Client: How does a small protein grip a surface where greasy side chains lie among amides and arginines? My target is a CRISPR-associated protein from the Bacteroidota/Chlorobiota group.

Its sequence is: MLLNLSNHPSAAWSEVQLAAARSRFGQEIQDLPHPEIPPEAGSEEVVQLAEAYFEKVIALNPKAVHIMGEQTFCFALIQKLLHAGIPCYASTTRRQVDHLSDTEIRRSFVFVRFREYG

The starting minibinder, 67 residues long, is: GRRRFNPEDWDDDDVEQAQVAMLHLWVRTGGPPPDVDDPDSEEAVAAFAEAARRTGESPEELAYAHF

Structure prediction before any mutation:
Amino acid sequence: MLLNLSNHPSAAWSEVQLAAARSRFGQEIQDLPHPEIPPEAGSEEVVQLAEAYFEKVIALNPKAVHIMGEQTFCFALIQKLLHAGIPCYASTTRRQVDHLSDTEIRRSFVFVRFREYG
Amino acid sequence: GRRRFNPEDWDDDDVEQAQVAMLHLWVRTGGPPPDVDDPDSEEAVAAFAEAARRTGESPEELAYAHF
């Protein structure tokens, strides 16, 4: 099971991203909502929140964790997960620009890969 | 080679992509992300200079995505 701890719910992932996740990490994908990190929170508060989420993740016993979000929280949590032997990944994207007409341009971001942390 | 940075070319997805690159860097080097209360502080300047050296990315782009 892949645990998705990000602002991108798995229900909104492209078919390509879903297929890649299931091929690499198994058929089950479970969402754990990324917490709100108040801009006024200090370093100690962020570390305590990462500790709480580390315990939540361990209880779910995932094969891997997909994690993206606020950098100070994600850094603290990823360090704990890697130390516990749980691999962590981000999803990377490519900016794609389509010229639909002489006057219309569409920008999109296309899933490229899961990139391992560490 | 340093690229010319233009923040008006970036949207929220560009910012997120750069933030993911920085997070990979911070995890690999074991260094915490800098405190961003003052982007001109010696701590912030040193952190982004180190990130640029390790990744080959532009320090201006990394700083913009962090703030």

Consultant: It has to cover the hydrophobic patches while leaving polar groups a partner or access to water. Every structure and binding effect I describe is a prediction, not a measurement.

The binder's first helix supplies most of the starting interface. Its L23, W26 and V27 meet a patch formed by target C74, F75, I78 and Y117. Binder E16 and V20 rest on target M68, while binder D14 pairs with target R95 and R107.

Client: Does the binder mutation E57→Y reduce binding to the target?

Consultant: No, it increases predicted binding and becomes the baseline. Neither residue at this loop position has a lasting target contact, so the gain has no direct explanation. Elsewhere, binder D35 gains a hydrogen bond to target S43, binder Q17 loses one to the backbone of target T93, and binder Q19 loosens from target Q71.

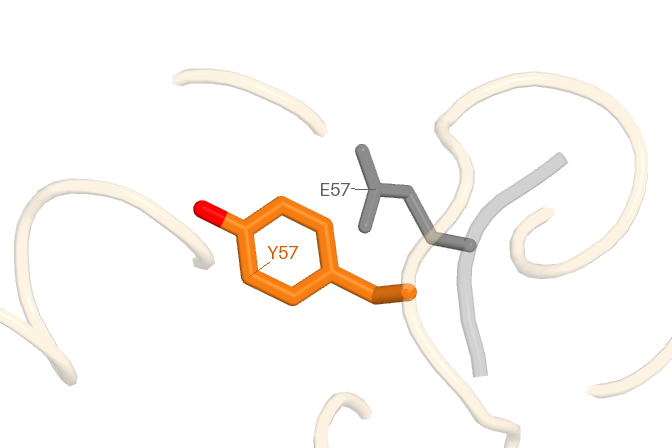
E57→Y, with the old binder overlaid on the new pose, the old side chain gray and the new orange; target residues, otherwise blue, are too distant to appear. In every panel, a dashed line is a polar contact in that particular model; the text counts only contacts that most of the models share.

Client: Would one anticipate H24→E binding less well than that baseline?

Consultant: No, comparable binding is anticipated, and the baseline stands. In the first helix, histidine lies against target R115 and Y117. Glutamate keeps the Y117 contact and forms a salt bridge with R115, but binder Q17 loses a hydrogen bond to target T93. The new charge pair may only repay the cost of shedding water.

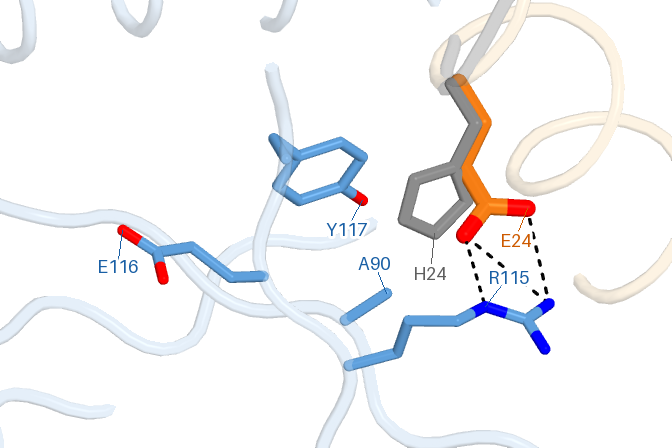
H24→E beside target A90, R115, E116 and Y117.

Client: Is P32→A likely to strengthen binding?

Consultant: No, it is predicted to be neutral, so proline stays. This loop proline only grazes target F75, whereas alanine settles against it. Meanwhile target Q71 gains contact with binder Q19 and loses it with binder P33 and H66, so the changes may cancel.

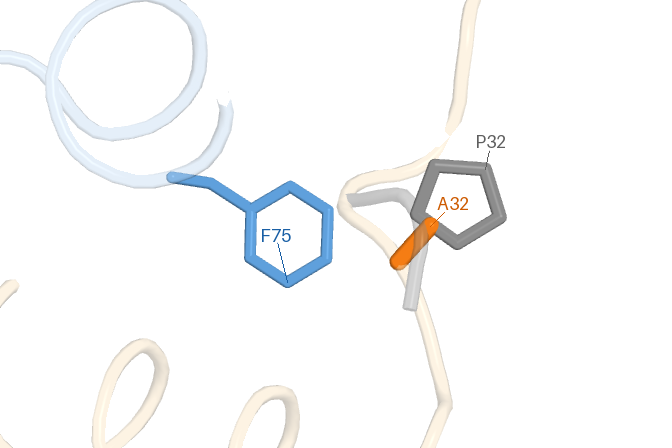
P32→A beside target F75.

Client: Does Q17→I reduce binding?

Consultant: No, modelled binding holds, and the baseline is unchanged. Isoleucine preserves this first-helix position's contact with target F109 but gives up glutamine's hydrogen bond to target T93. That bond appears dispensable, unless the greasier side chain compensates.

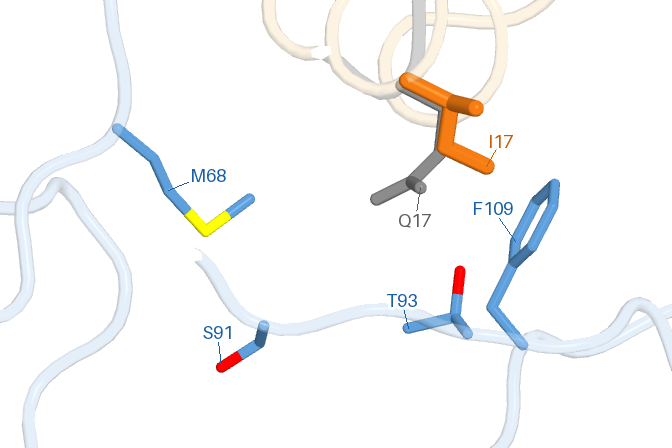
Q17→I with target M68, S91, T93 and F109.

Client: Is weaker binding predicted for V36→Y?

Consultant: No, similar binding is expected, and valine stays. Neither side chain engages the target steadily from this loop. The hydrogen bonds from binder Q17 to target T93 and binder D35 to target S43 disappear without evident cost.

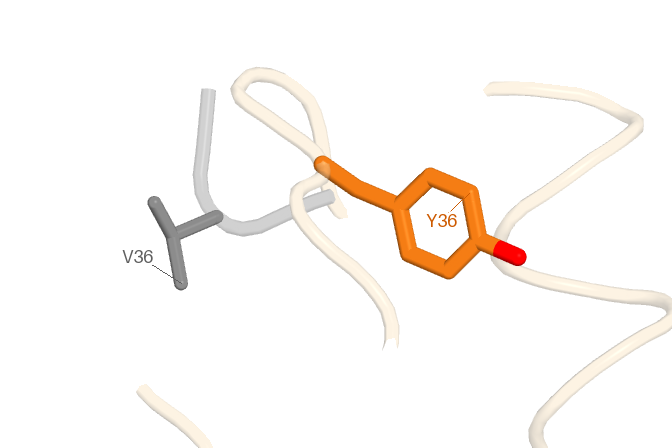
V36→Y, with the old binder overlaid on the new pose and no target residue close enough to draw.

Client: Is L23→Y + G30→Y + H66→Q likely to strengthen binding?

Consultant: No, predicted binding is far weaker, and this step is dropped. The variant has no reliable placement on the target, so only the old contacts offer clues. Binder L23 nestles among target Q71, C74, F75, I78 and Y117. The binder's loop residue G30 skims target F75, and its third-helix H66 hydrogen-bonds to target Q71. Tyrosine might overcrowd position 23, but any of these mutations could contribute.

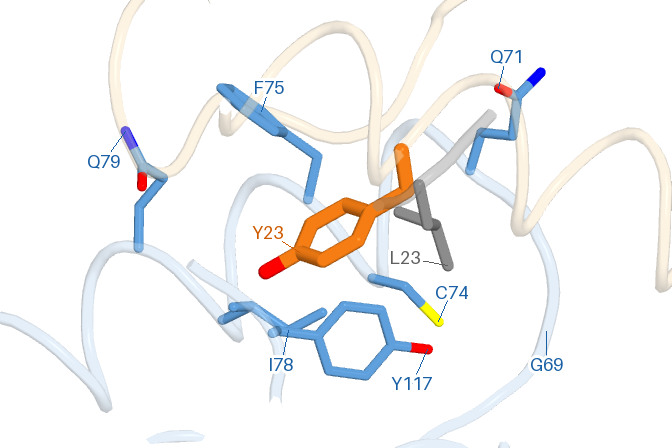
L23→Y, with the variant overlaid on the earlier pose, among target Q71, C74, F75, I78 and Y117.

Client: Does Q19→N reduce binding?

Consultant: No, computed binding holds, and glutamine remains. From the first helix it just brushes target G69, E70 and Q71. The shorter asparagine rests against Q71 and hydrogen-bonds to it, yet brings no clear benefit, perhaps because water already satisfies these amides.

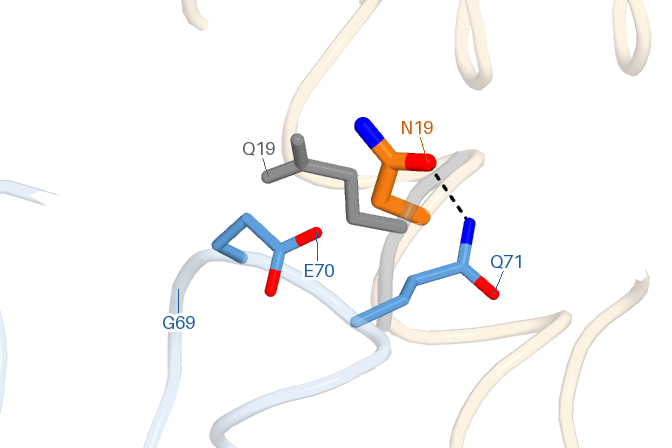
Q19→N near target G69, E70 and Q71.

Client: Would one anticipate D13→S binding less well than the baseline?

Consultant: No, comparable binding is anticipated, so it isn't adopted. Both residues lie against target F109 from early in the first helix, suggesting that this contact doesn't need a negative charge.

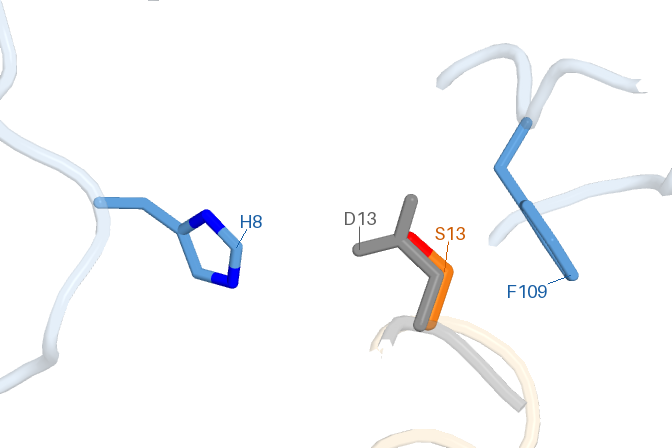
D13→S with target H8 and F109.

Client: Is L23→I likely to strengthen binding?

Consultant: Yes, stronger binding is predicted, and it joins E57→Y in the baseline. Isoleucine retains leucine's contacts with target Q71, C74 and Y117 while giving up F75 and I78. Target Q71 also gains packing and a hydrogen bond from binder Q19 and a backbone hydrogen bond with binder H66, though it loses binder P33. Branching nearer the backbone may let the neighbours settle better, so fit could matter more than how widely a side chain reaches.

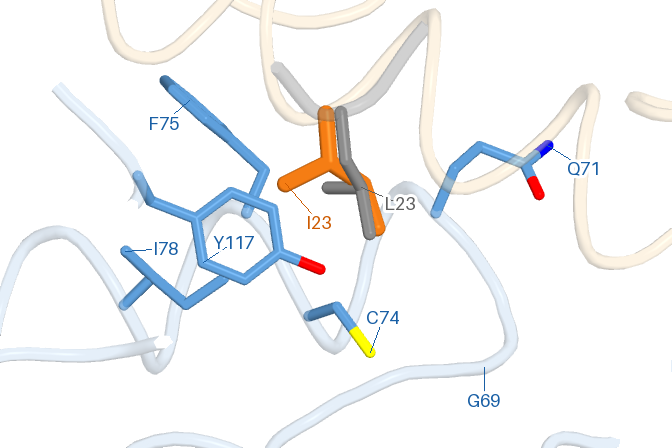
L23→I among target G69, Q71, C74, F75, I78 and Y117.

Client: Does A47→Y reduce binding?

Consultant: Yes, it reduces predicted binding, so alanine stays. Neither residue has a steady target contact from the second helix. Binder W26 picks up target T72, but target Q71 loses its packing with binder M22 and its backbone hydrogen bond with binder H66. The large ring may disturb the binder's own helix packing.

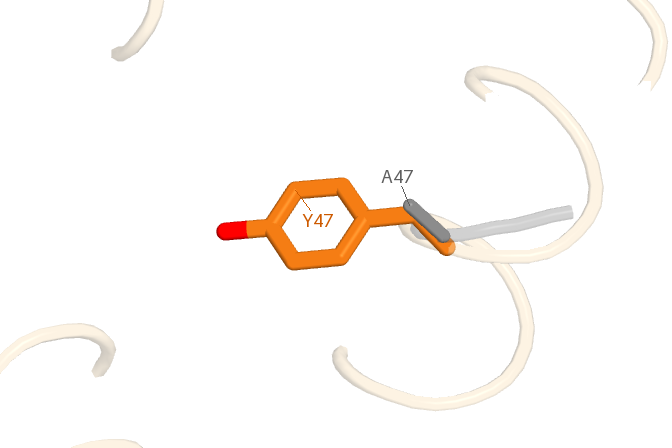
A47→Y, with no target residue near enough to show.

Client: Would one expect G31→L to bind less well?

Consultant: Yes, weaker binding is predicted, and glycine is kept. Both residues merely skim target F75, so the contacts don't explain the loss. Glycine allows backbone angles that leucine disfavors, which this loop may need.

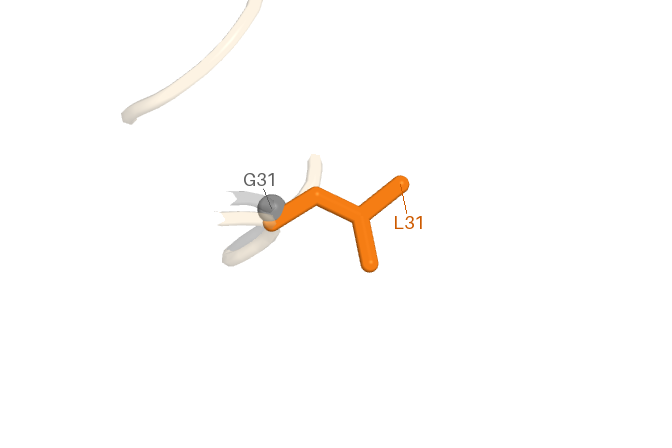
G31→L, with no target residue within drawing range.

Client: Is A65→N likely to strengthen binding?

Consultant: No, it is predicted to weaken it greatly and is discarded. Alanine in the third helix scarcely reaches target Q71. With asparagine, this position gains a backbone hydrogen bond to Q71 while binder H66 loses its own, and binder W26 meets target T72. The end of the helix may shift unfavorably, though that exchange hardly accounts for so large a drop.

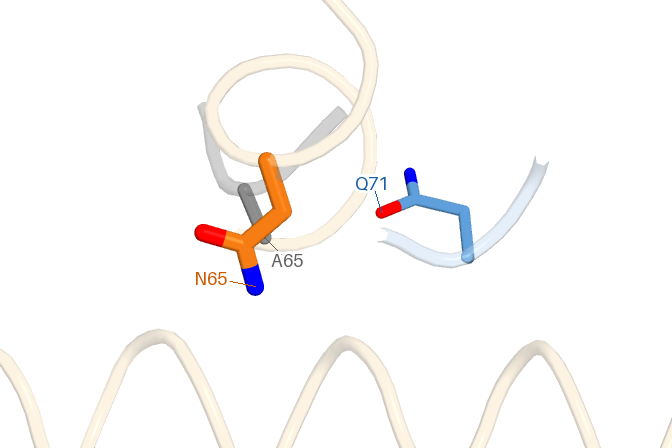
A65→N beside target Q71.

Client: Does D14→L reduce binding?

Consultant: Yes, modelled binding falls, so aspartate stays. From the first helix it forms a salt bridge with target R95 and touches target F109. Leucine lies against both but cannot balance the arginine's positive charge, which probably explains the loss.

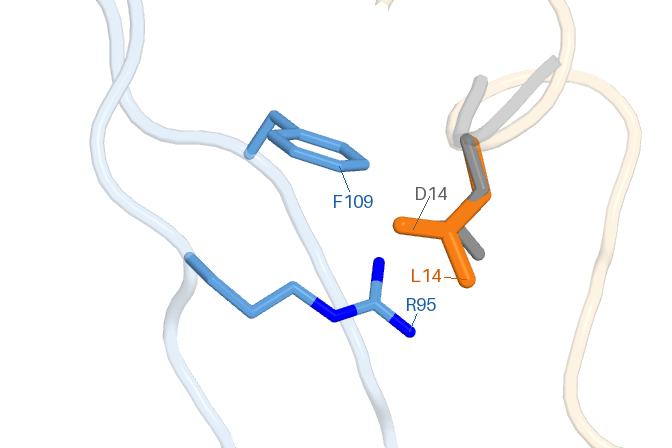
D14→L with target R95 and F109.

Client: Is the Q17→S variant expected to bind less well than the baseline?

Consultant: No, comparable binding is predicted, leaving the baseline as it is. Serine drops the hydrogen bond to target T93 and most of the contact with target F109. Since isoleucine is also tolerated, binder position 17 seems to contribute little.

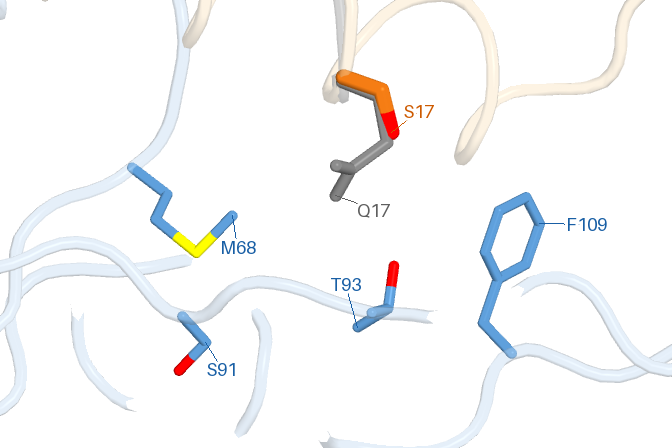
Q17→S with target M68, S91, T93 and F109.

Client: Is T29→A likely to strengthen binding?

Consultant: No, it is predicted to weaken it, and threonine remains. Neither residue holds a target contact from this first-helix position. Target Q71, however, loses its hydrogen bond with binder Q19 and its backbone hydrogen bond with binder H66, while binder W26 trades packing against it for a hydrogen bond. Threonine may help maintain the binder's local shape.

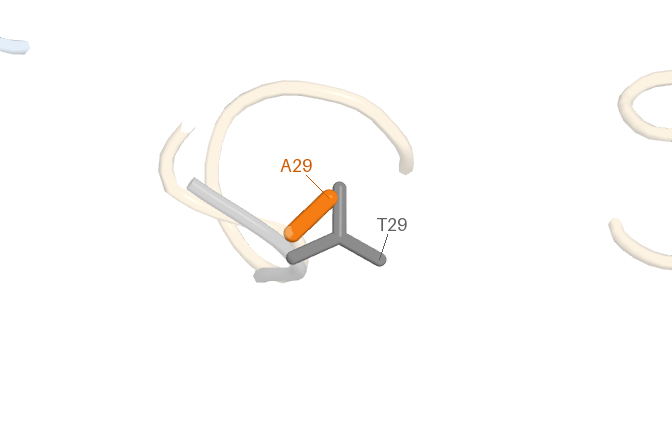
T29→A, with no target residue close enough to draw.

Client: Does V15→I + E16→Q + H66→F reduce binding?

Consultant: No, it increases predicted binding, and all three mutations enter the baseline. In the first helix, position 15 has no steady target contact before or after. Position 16 stays against target M68 but leaves target H8, hydrogen-bonding to target N7 instead. In the third helix, F66 loses histidine's side-chain hydrogen bond to target Q71, keeps the backbone one, and lies against target Q71 and T72. Either the new polar partner or the ring's packing could help, but this step doesn't separate the mutations.

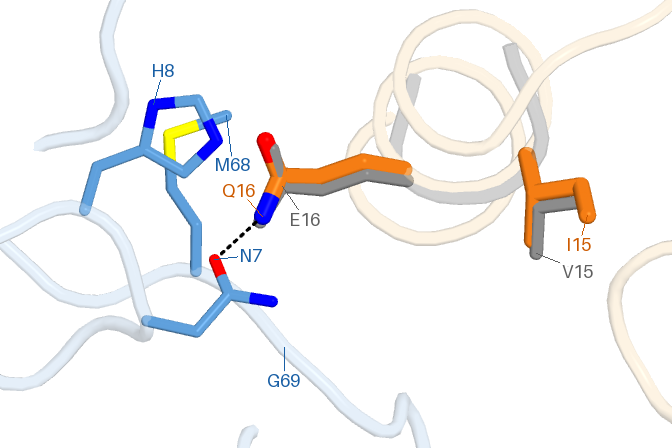
V15→I + E16→Q with target N7, H8, M68 and G69.

Client: Would one expect D13→S + Q16→W + V27→W to bind less well than this baseline?

Consultant: Yes, far weaker binding is predicted, and none is kept. No trustworthy bound arrangement emerges. In the baseline's first helix, D13 touches target F109, Q16 engages target N7 and M68, and V27 fits against target F75, I78 and Y117. D13→S alone is neutral on an earlier baseline, so I suspect crowding by one or both tryptophans.

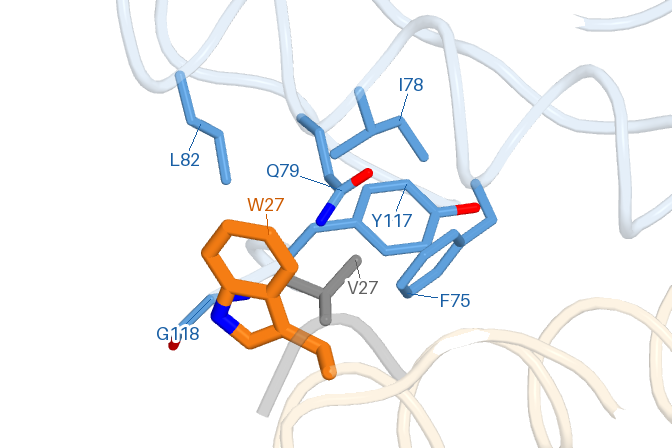
V27→W among target F75, I78, Q79, L82 and Y117.

Client: Is T29→A likely to strengthen binding on the present baseline?

Consultant: No, it again weakens predicted binding and is left out. Neither threonine nor alanine steadily touches the target, so the contacts offer no explanation. A loss in both backgrounds supports a role within the binder itself.

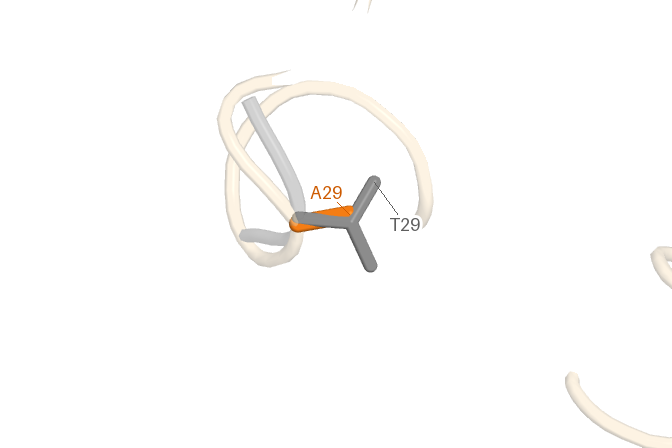
T29→A on the updated baseline, with no target residue near enough to show.

Client: Which design comes out best overall?

Consultant: The one carrying V15→I + E16→Q + L23→I + E57→Y + H66→F. It is predicted to bind far better than the starting design, with a confidently modelled interface.

Its sequence is: GRRRFNPEDWDDDDIQQAQVAMIHLWVRTGGPPPDVDDPDSEEAVAAFAEAARRTGYSPEELAYAFF

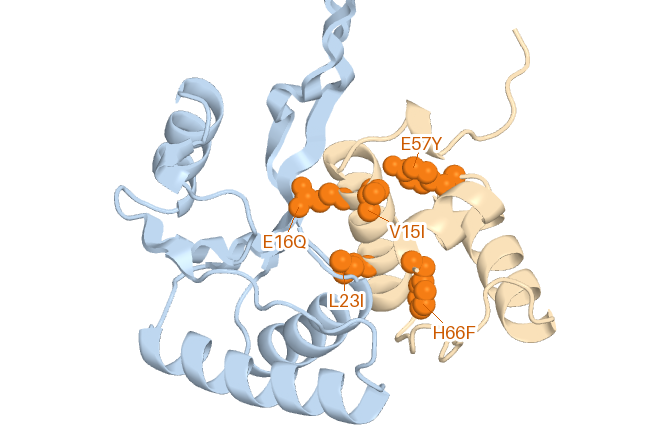
The final complex, with the target pale blue, the binder pale orange and side chains that differ from the start as orange spheres.

Client: What does this target want from a binder?

Consultant: The predictions favor a helix with compact hydrophobic side chains: V20 against target M68, I23 against target Q71, C74 and Y117, and V27 against target F75, I78 and Y117. Rings border these, with binder H24 on target R115 and Y117, and binder W26 and P33 on target F75.

They also favor an acidic residue at binder position 14, facing target R95. Target Q71 is surrounded by binder Q19, M22, I23, W26 and F66, with either amide serving at 19. Glutamine at 16 and phenylalanine at 66 are supported only as a package with isoleucine at 15. Binder positions 13 and 17 are more forgiving, and an extra hydrogen bond or salt bridge need not improve predicted binding.

On the binder, the predictions argue against leucine at 14, asparagine at 65, and combinations that put large aromatics at 23, or at 16 and 27. They also favor keeping T29, G31, A47 and Y57, which seem to matter despite making little or no contact with the target.